# Designing a nanobody against a DUF2294 protein

The target was a DUF2294 domain-containing protein from the Terrabacteria group.

Target sequence: MSKISIATEQLEKILSPKIKSIYKKQLEHQLSNISYRLFERTLVVILEGTVTPPEQLLKQSNCQQLAEQVRRAIDRIIQPQIKTTIEEAMNVKVIDFLSDTTIDTNRTAAIAIFEFHPKTDSDEK

Starting nanobody, numbered sequentially rather than by an antibody scheme: QVQLQESGGGLVQAGGSLRLSCAASGSGTSKLILGWYRQAPGKEREFVAGINKNGLTLYADSVKGRFTISRDNDTVYLQMNSLKPEDTAVYYCAASKDLIDRANGEPDYWGQGTQVTVSS

Modelled complex:
């Protein structure tokens, strides 16, 4: 199996403007950083600064449960758009997309697992 | 249906350069990954380089740093610098739907091939 070797700089150039645009358009919110690690058929994306100021205010004001409800709703709306962005920008099919947000550290982690298309018998190594 | 037409092959001295071109035509070509494979005499066809519509590139380790793939709409180019005799092969343009499996899978479409010969 050939190693999939895509430089982090390429992923940043191709994906980050598109993902930042999702947050800008949907939430008028600016992310602080997006990091990528691709290994085999797995793309890990770390989004820094995804928690919005109203959510931080709710958390700081002893409204933890409401902050968590808002975060779950935001993630349910945004994460499918991130999945689609990855699929279209990279020409891949994502068979599993797993994500969660840690409000305390203002960080969202996402894992996209790509579909594998094995070689045909005529391409055997 | 997608058709691929290569050009730019030829004879060149070691250390020299060549630029291959491939024009893709047909339905849906803008969504395909375009790229190059090569086959030397007596060897299996091997992946060389690929590029998608967004400029995301892949290279075989043997050519990284020497070859540069680029794309203008449905035309793909392979700039081959610092050529070595072992780069001698028939170079095939290829198109695929999936970037991740490109180096391991069979492309969906092939061109006819263009000969590149690097003399010592």
């Amino acid at each position: 199996m050939s190693k999939i070797s895509i430089a982090t700089e390429q992923l940043e150039k191709i994906l980050s403007p598109k993902i930042k645009s999702i947050y800008k358009k949907q939430l008028e919110h600016q992310l602080s950083n997006i990091s990528y690690r691709l290994f085999e058929r797995t793309l890990v994306v770390i989004l820094e600064g995804t928690v919005t100021p109203p959510e931080q205010l709710l958390k700081q004001s002893n409204c933890q449960q409401l902050a968590e409800q808002v975060r779950r709703a935001i993630d349910r709306i945004i994460q499918p758009q991130i999945k689609t962005t990855i699929e279209e920008a990279m020409n891949v099919k994502v068979i599993d997309f797993l994500s969660d947000t840690t409000i305390d550290t203002n960080r969202t982690a996402a894992i996209a697992i790509f579909e594998f298309h094995p070689k045909t018998d005529s391409d055997e190594k | 249906q997608v058709q691929l037409q290569e050009s730019g092959g030829g004879l060149v001295q070691a250390g020299g350069s060549l630029r291959l071109s491939c024009a893709a035509s047909g339905s849906g070509t803008s969504k395909l990954i375009l790229g190059w494979y090569r086959q030397a005499p007596g060897k299996e066809r091997e992946f060389v380089a690929g590029i998608n519509k967004n400029g995301l590139t892949l290279y075989a380790d043997s050519v990284k740093g020497r070859f540069t793939i680029s794309r203008d709409n449905d035309t793909v180019y392979l700039q081959m610098n610092s050529l070595k005799p072992e780069d001698t092969a028939v170079y095939y343009c290829a198109a695929s739907k999936d970037l991740i499996d490109r180096a391991n899978g069979e492309p969906d479409y092939w061109g006819q091939g263009t000969q590149v010969t690097v003399s010592s």

Every structure and binding outcome here was computed, and none was measured.

## Asn104Gln

The modeled complex suggested that Asn104Gln left binding about the same as in the starting design, the first baseline. In the binder's CDR3 loop, Asn104 had rested against target Lys119, while the longer glutamine lay against target Met1. It apparently traded one loop contact for a comparable one, and the mutation was not kept.

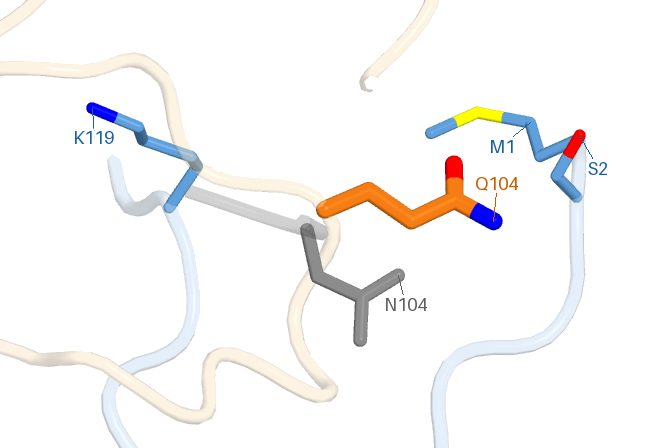
Asn104Gln near target Met1, Ser2 and Lys119, with the old side chain gray, the new one orange and target residues blue. Each close-up shows one of several predicted models, with close polar atoms joined by dashes; the description keeps to bonds found in a majority of the models.

## Asn52Trp

The predicted outcome of Asn52Trp was a large loss of binding. In CDR2, Asn52 had hydrogen-bonded to target Asn91 and the backbone of target Ala89. With tryptophan, no reliable binding arrangement emerged. The bulky ring probably could not reproduce the small amide's bonds, and the baseline stayed.

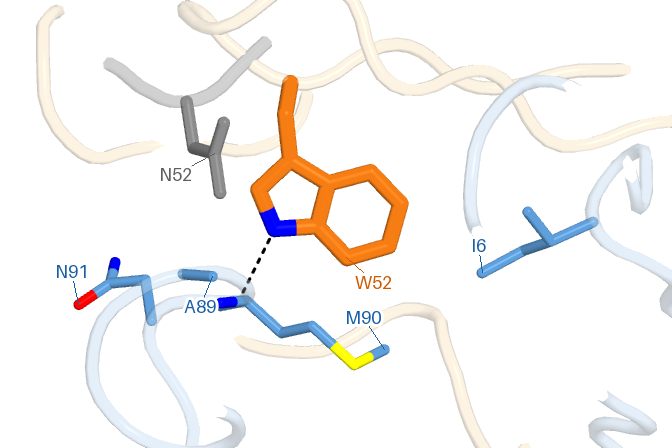
Asn52Trp with target Ile6, Ala89, Met90 and Asn91.

## Leu99Ser

Under Leu99Ser, predicted affinity fell, and the variant was dropped. Leu99 in CDR3 had packed against target Met90 while its backbone hydrogen-bonded to that of target Asn91. Serine only grazed Asn91. The binder shifted, losing the backbone bond from its Lys31 to Asn91 and the contact between its Ile100 and target Phe114. Leucine's hydrophobic bulk may have held the loop in register.

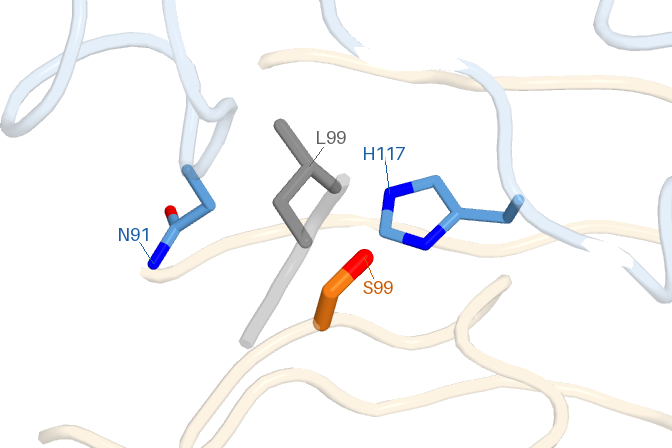
Leu99Ser near target Asn91 and His117, with the old binder laid onto the new pose.

## Asn52Ala

Given Asn52Ala, the binder was expected to bind worse, so the baseline stood. Alanine could not make asparagine's bonds to target Ala89 and Asn91 and had no stable partner. As the binder moved, its Ile33 left Asn91 and its Leu56 left target Ile6 and Met90. New contacts, including a salt bridge from binder Asp98 to target Arg41, did not compensate. With larger and smaller replacements both faring worse, the amide's hydrogen bonds seemed to matter.

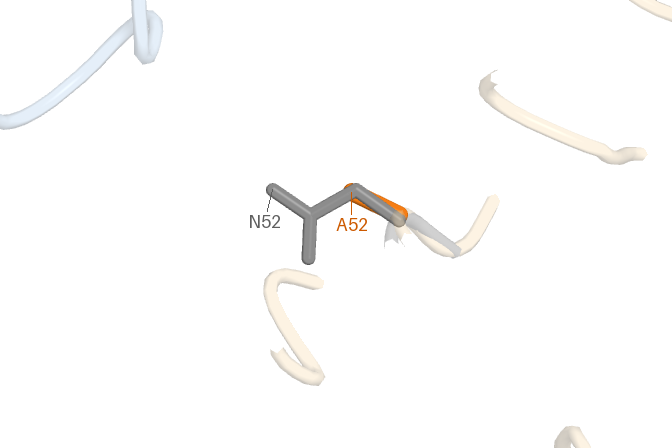
Asn52Ala, with the old binder laid onto the new pose and no target residue close enough to draw.

## Leu56Ser

Modeling suggested that Leu56Ser greatly loosened binding, and it was discarded. Leu56 in CDR2 had nestled against target Ile6, Gln10, Ile14 and Met90, a mostly hydrophobic patch. The serine variant found no dependable pose, plausibly because a small polar side chain could not cover that surface.

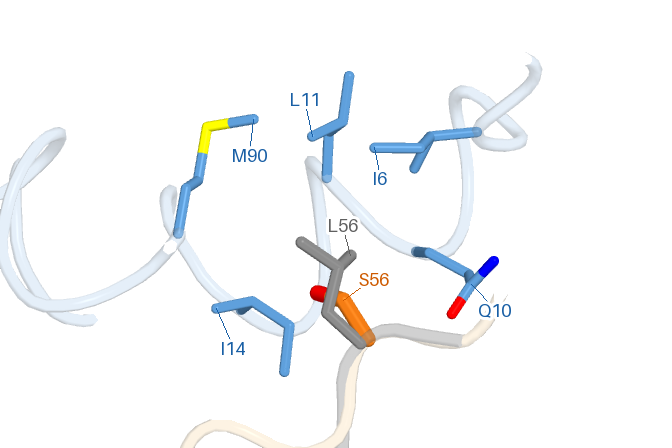
Leu56Ser laid onto the baseline pose, with target Ile6, Gln10, Leu11, Ile14 and Met90.

## Leu56Asp

The computed result of Leu56Asp was weaker binding, so leucine stayed. The binder docked differently, with aspartate forming a salt bridge to target Lys18 in place of leucine's packing. Burying a charge against nonpolar side chains is costly, which may explain the move.

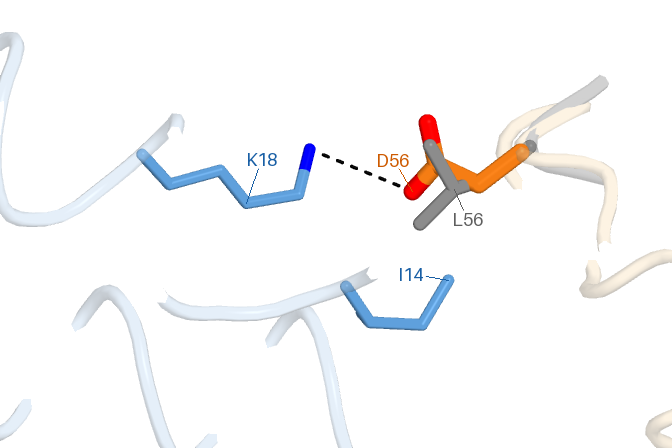
Leu56Asp near target Ile14 and Lys18, with the old binder laid onto the new pose.

## Leu99Ala

With Leu99Ala, modeled affinity declined. Leucine's contacts with target Met90 and Asn91 gave way to an uncertain complex, and the variant was set aside. Alanine is nonpolar but short, so the position appeared to need size as well as hydrophobicity.

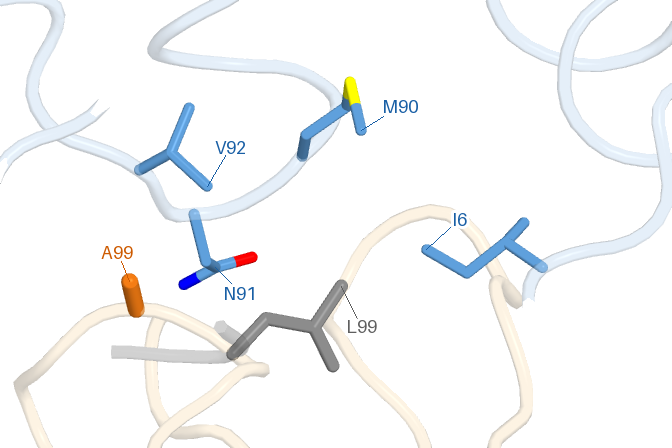
Leu99Ala laid onto the baseline pose, with target Ile6, Met90, Asn91 and Val92.

## Ile100Phe

A binder carrying Ile100Phe was predicted to bind better, and it became the baseline. Isoleucine at this CDR3 position had touched target Phe114, whereas phenylalanine also reached target Val92. The backbone of binder Lys97 gained a hydrogen bond to target Asn91. The broader ring likely filled this hydrophobic site more completely.

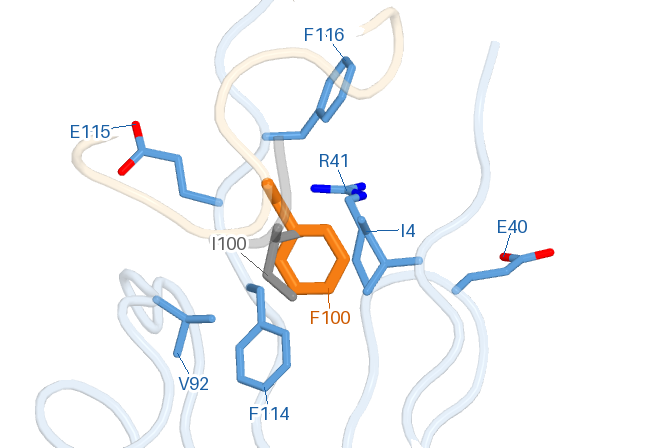
Ile100Phe among target Ile4, Glu40, Arg41, Val92, Phe114, Glu115 and Phe116.

## Asn54Val + Leu99Phe

The model indicated that Asn54Val + Leu99Phe weakened binding relative to the new baseline, and neither was kept. In CDR2, valine replaced Asn54's hydrogen bond to the target Ala89 backbone with packing against Ala89 and target Ile14. Binder Phe99 preserved the backbone bond to target Asn91 but leaned on Met90, whereas leucine in this baseline touched Val92. Either the missing bond or the larger ring could have been responsible.

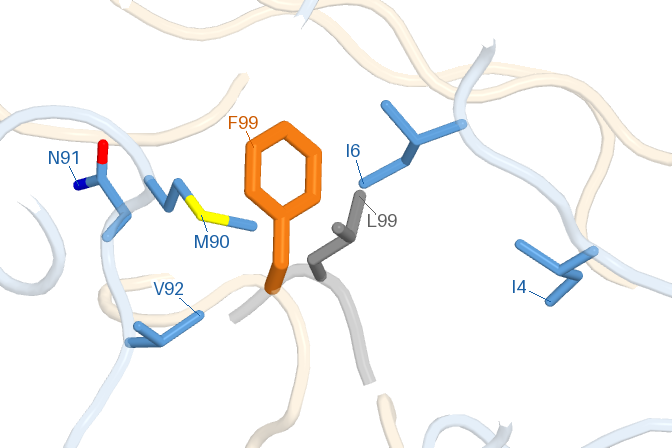
The Leu99Phe mutation of this pair, with target Ile4, Ile6, Met90, Asn91 and Val92.

## Thr57Phe

The predicted outcome of Thr57Phe was a gain in binding, and it joined Ile100Phe in the baseline. Thr57 in CDR2 had hydrogen-bonded to Gln10, on a target helix, through both backbone and side chain. Phenylalanine retained the backbone bond and lay against the glutamine. That packing was apparently worth more than an exposed hydroxyl bond, for which water competes.

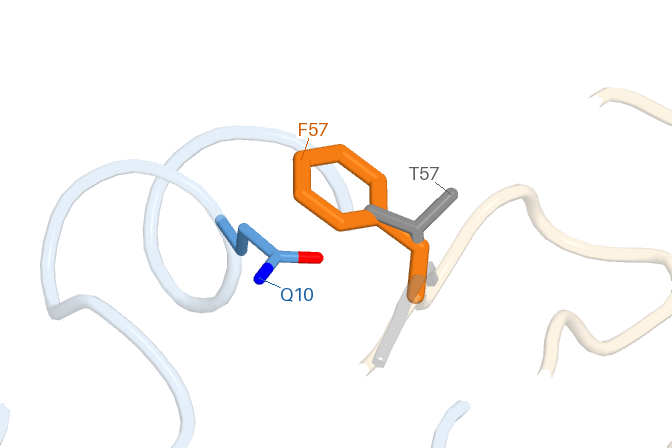
Thr57Phe beside target Gln10.

## Leu58Tyr

Under Leu58Tyr, computed affinity hardly moved, so the baseline held. Leu58 in CDR2 had touched target Ile4 and Ile6. Tyrosine kept only Ile4, while binder Phe100 picked up target Glu40. These small differences may have canceled out.

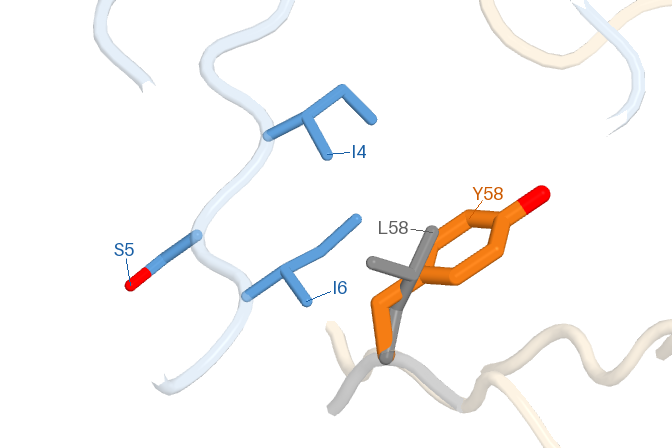
Leu58Tyr next to target Ile4, Ser5 and Ile6.

## Leu99Arg

Given Leu99Arg, the binder was expected to bind less well, and leucine was retained. Arginine lay along target Asn91, Val92 and Lys93 and formed a salt bridge with Glu115, but leucine's backbone bond to Asn91 disappeared. In the shifted pose, binder Lys53 bonded to the target Glu88 backbone and binder Asp98 to Asn91. However, binder Lys31 lost its bond to Asn91, and Phe100 left target Ile4 and Val92. The new polar contacts seemingly could not repay the disrupted fit.

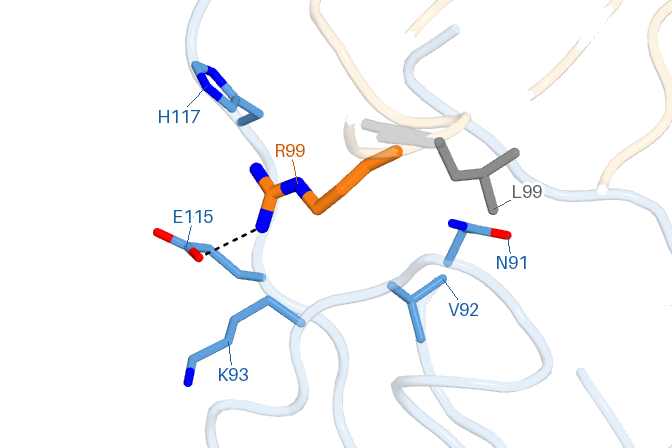
Leu99Arg with target Asn91, Val92, Lys93, Glu115 and His117, the old binder laid onto the new pose.

## Asp101Asn + Arg102Leu

The modeled complex suggested that Asp101Asn + Arg102Leu tightened binding, and both CDR3 mutations entered the baseline. Asparagine brushed target His117, much as aspartate had. Arginine had skimmed target Phe116 and His117, while leucine had no lasting contact. Binder Ala103 newly packed against target Ile4, so the loop may have settled differently. The mutated residues' own contacts did not explain the gain, and neither could be credited alone.

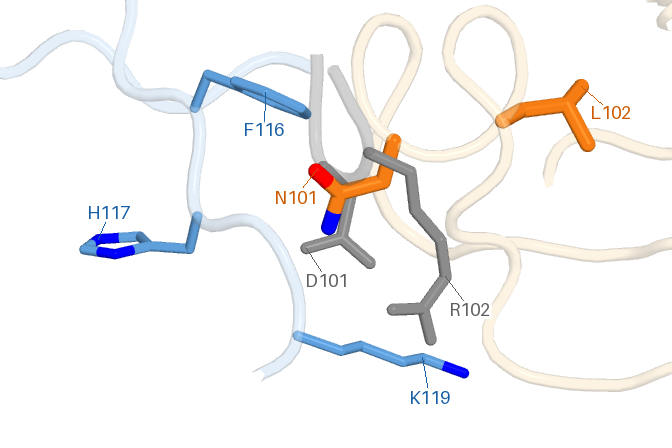
Asp101Asn + Arg102Leu near target Phe116, His117 and Lys119.

## Ile33Gln + Asp98Ser

The computed result of Ile33Gln + Asp98Ser was a steep loss of binding, and the pair was dropped. In CDR1, glutamine rested on target Asn91 as isoleucine had. In CDR3, serine gave up aspartate's faint contacts with target Asn91, Val92 and Lys93. Binder Lys31 and Lys97 both lost their backbone bonds to Asn91, suggesting that one or both original residues helped position the loops.

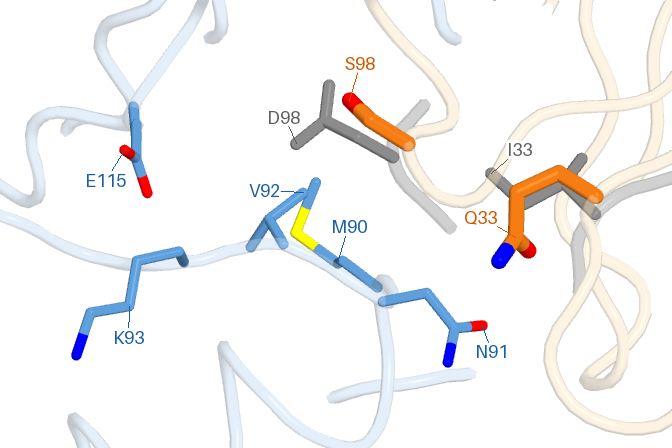
Ile33Gln + Asp98Ser with target Met90, Asn91, Val92, Lys93 and Glu115.

## Leu56Asp on the updated baseline

With Leu56Asp in this background, predicted affinity dropped sharply, and leucine again stayed. It had still covered target Ile6, Gln10, Ile14 and Met90, and this time aspartate yielded no credible pose. The gains elsewhere apparently could not replace that hydrophobic anchor.

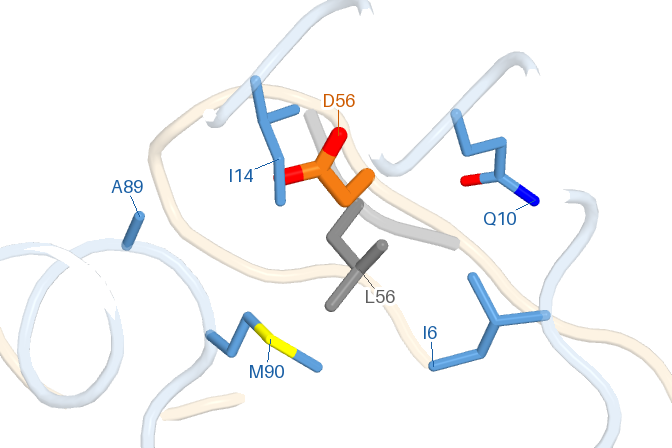
Leu56Asp laid onto the baseline pose, with target Ile6, Gln10, Ile14, Ala89 and Met90.

## What this target wants

The best design combined Thr57Phe + Ile100Phe + Asp101Asn + Arg102Leu. It had a confidently modeled interface and was predicted to bind far better than the start.

Final sequence: QVQLQESGGGLVQAGGSLRLSCAASGSGTSKLILGWYRQAPGKEREFVAGINKNGLFLYADSVKGRFTISRDNDTVYLQMNSLKPEDTAVYYCAASKDLFNLANGEPDYWGQGTQVTVSS

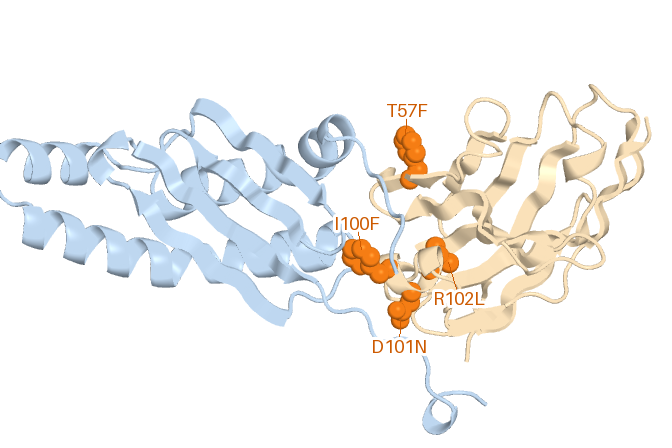
The final complex, with the target pale blue, the binder pale orange and side chains that differ from the start as orange spheres.

The predictions favored hydrogen bonds around target Asn91, flanked by hydrophobic packing. The backbones of binder Lys31, Lys97 and Leu99 all bonded to Asn91, and Ile33 rested against it. Binder Asn52 linked it to the target Ala89 backbone, with Asn54 bonding to the Glu88 and Ala89 backbone nearby.

Among the side chains tried, the models preferred asparagine at binder position 52 and leucine at 56 and 99. They favored phenylalanine at 57, against target Gln10, and at 100, which ended up against target Ile4, Arg41, Val92, Phe114 and Phe116. Asn101 and Leu102 were supported only as a pair, while positions 58 and 104 each tolerated the substitution tested.

The predictions argued against small or charged replacements for binder Leu56 and Leu99, even when a salt bridge formed, and against changes that disturbed the hydrogen bonds to target Asn91.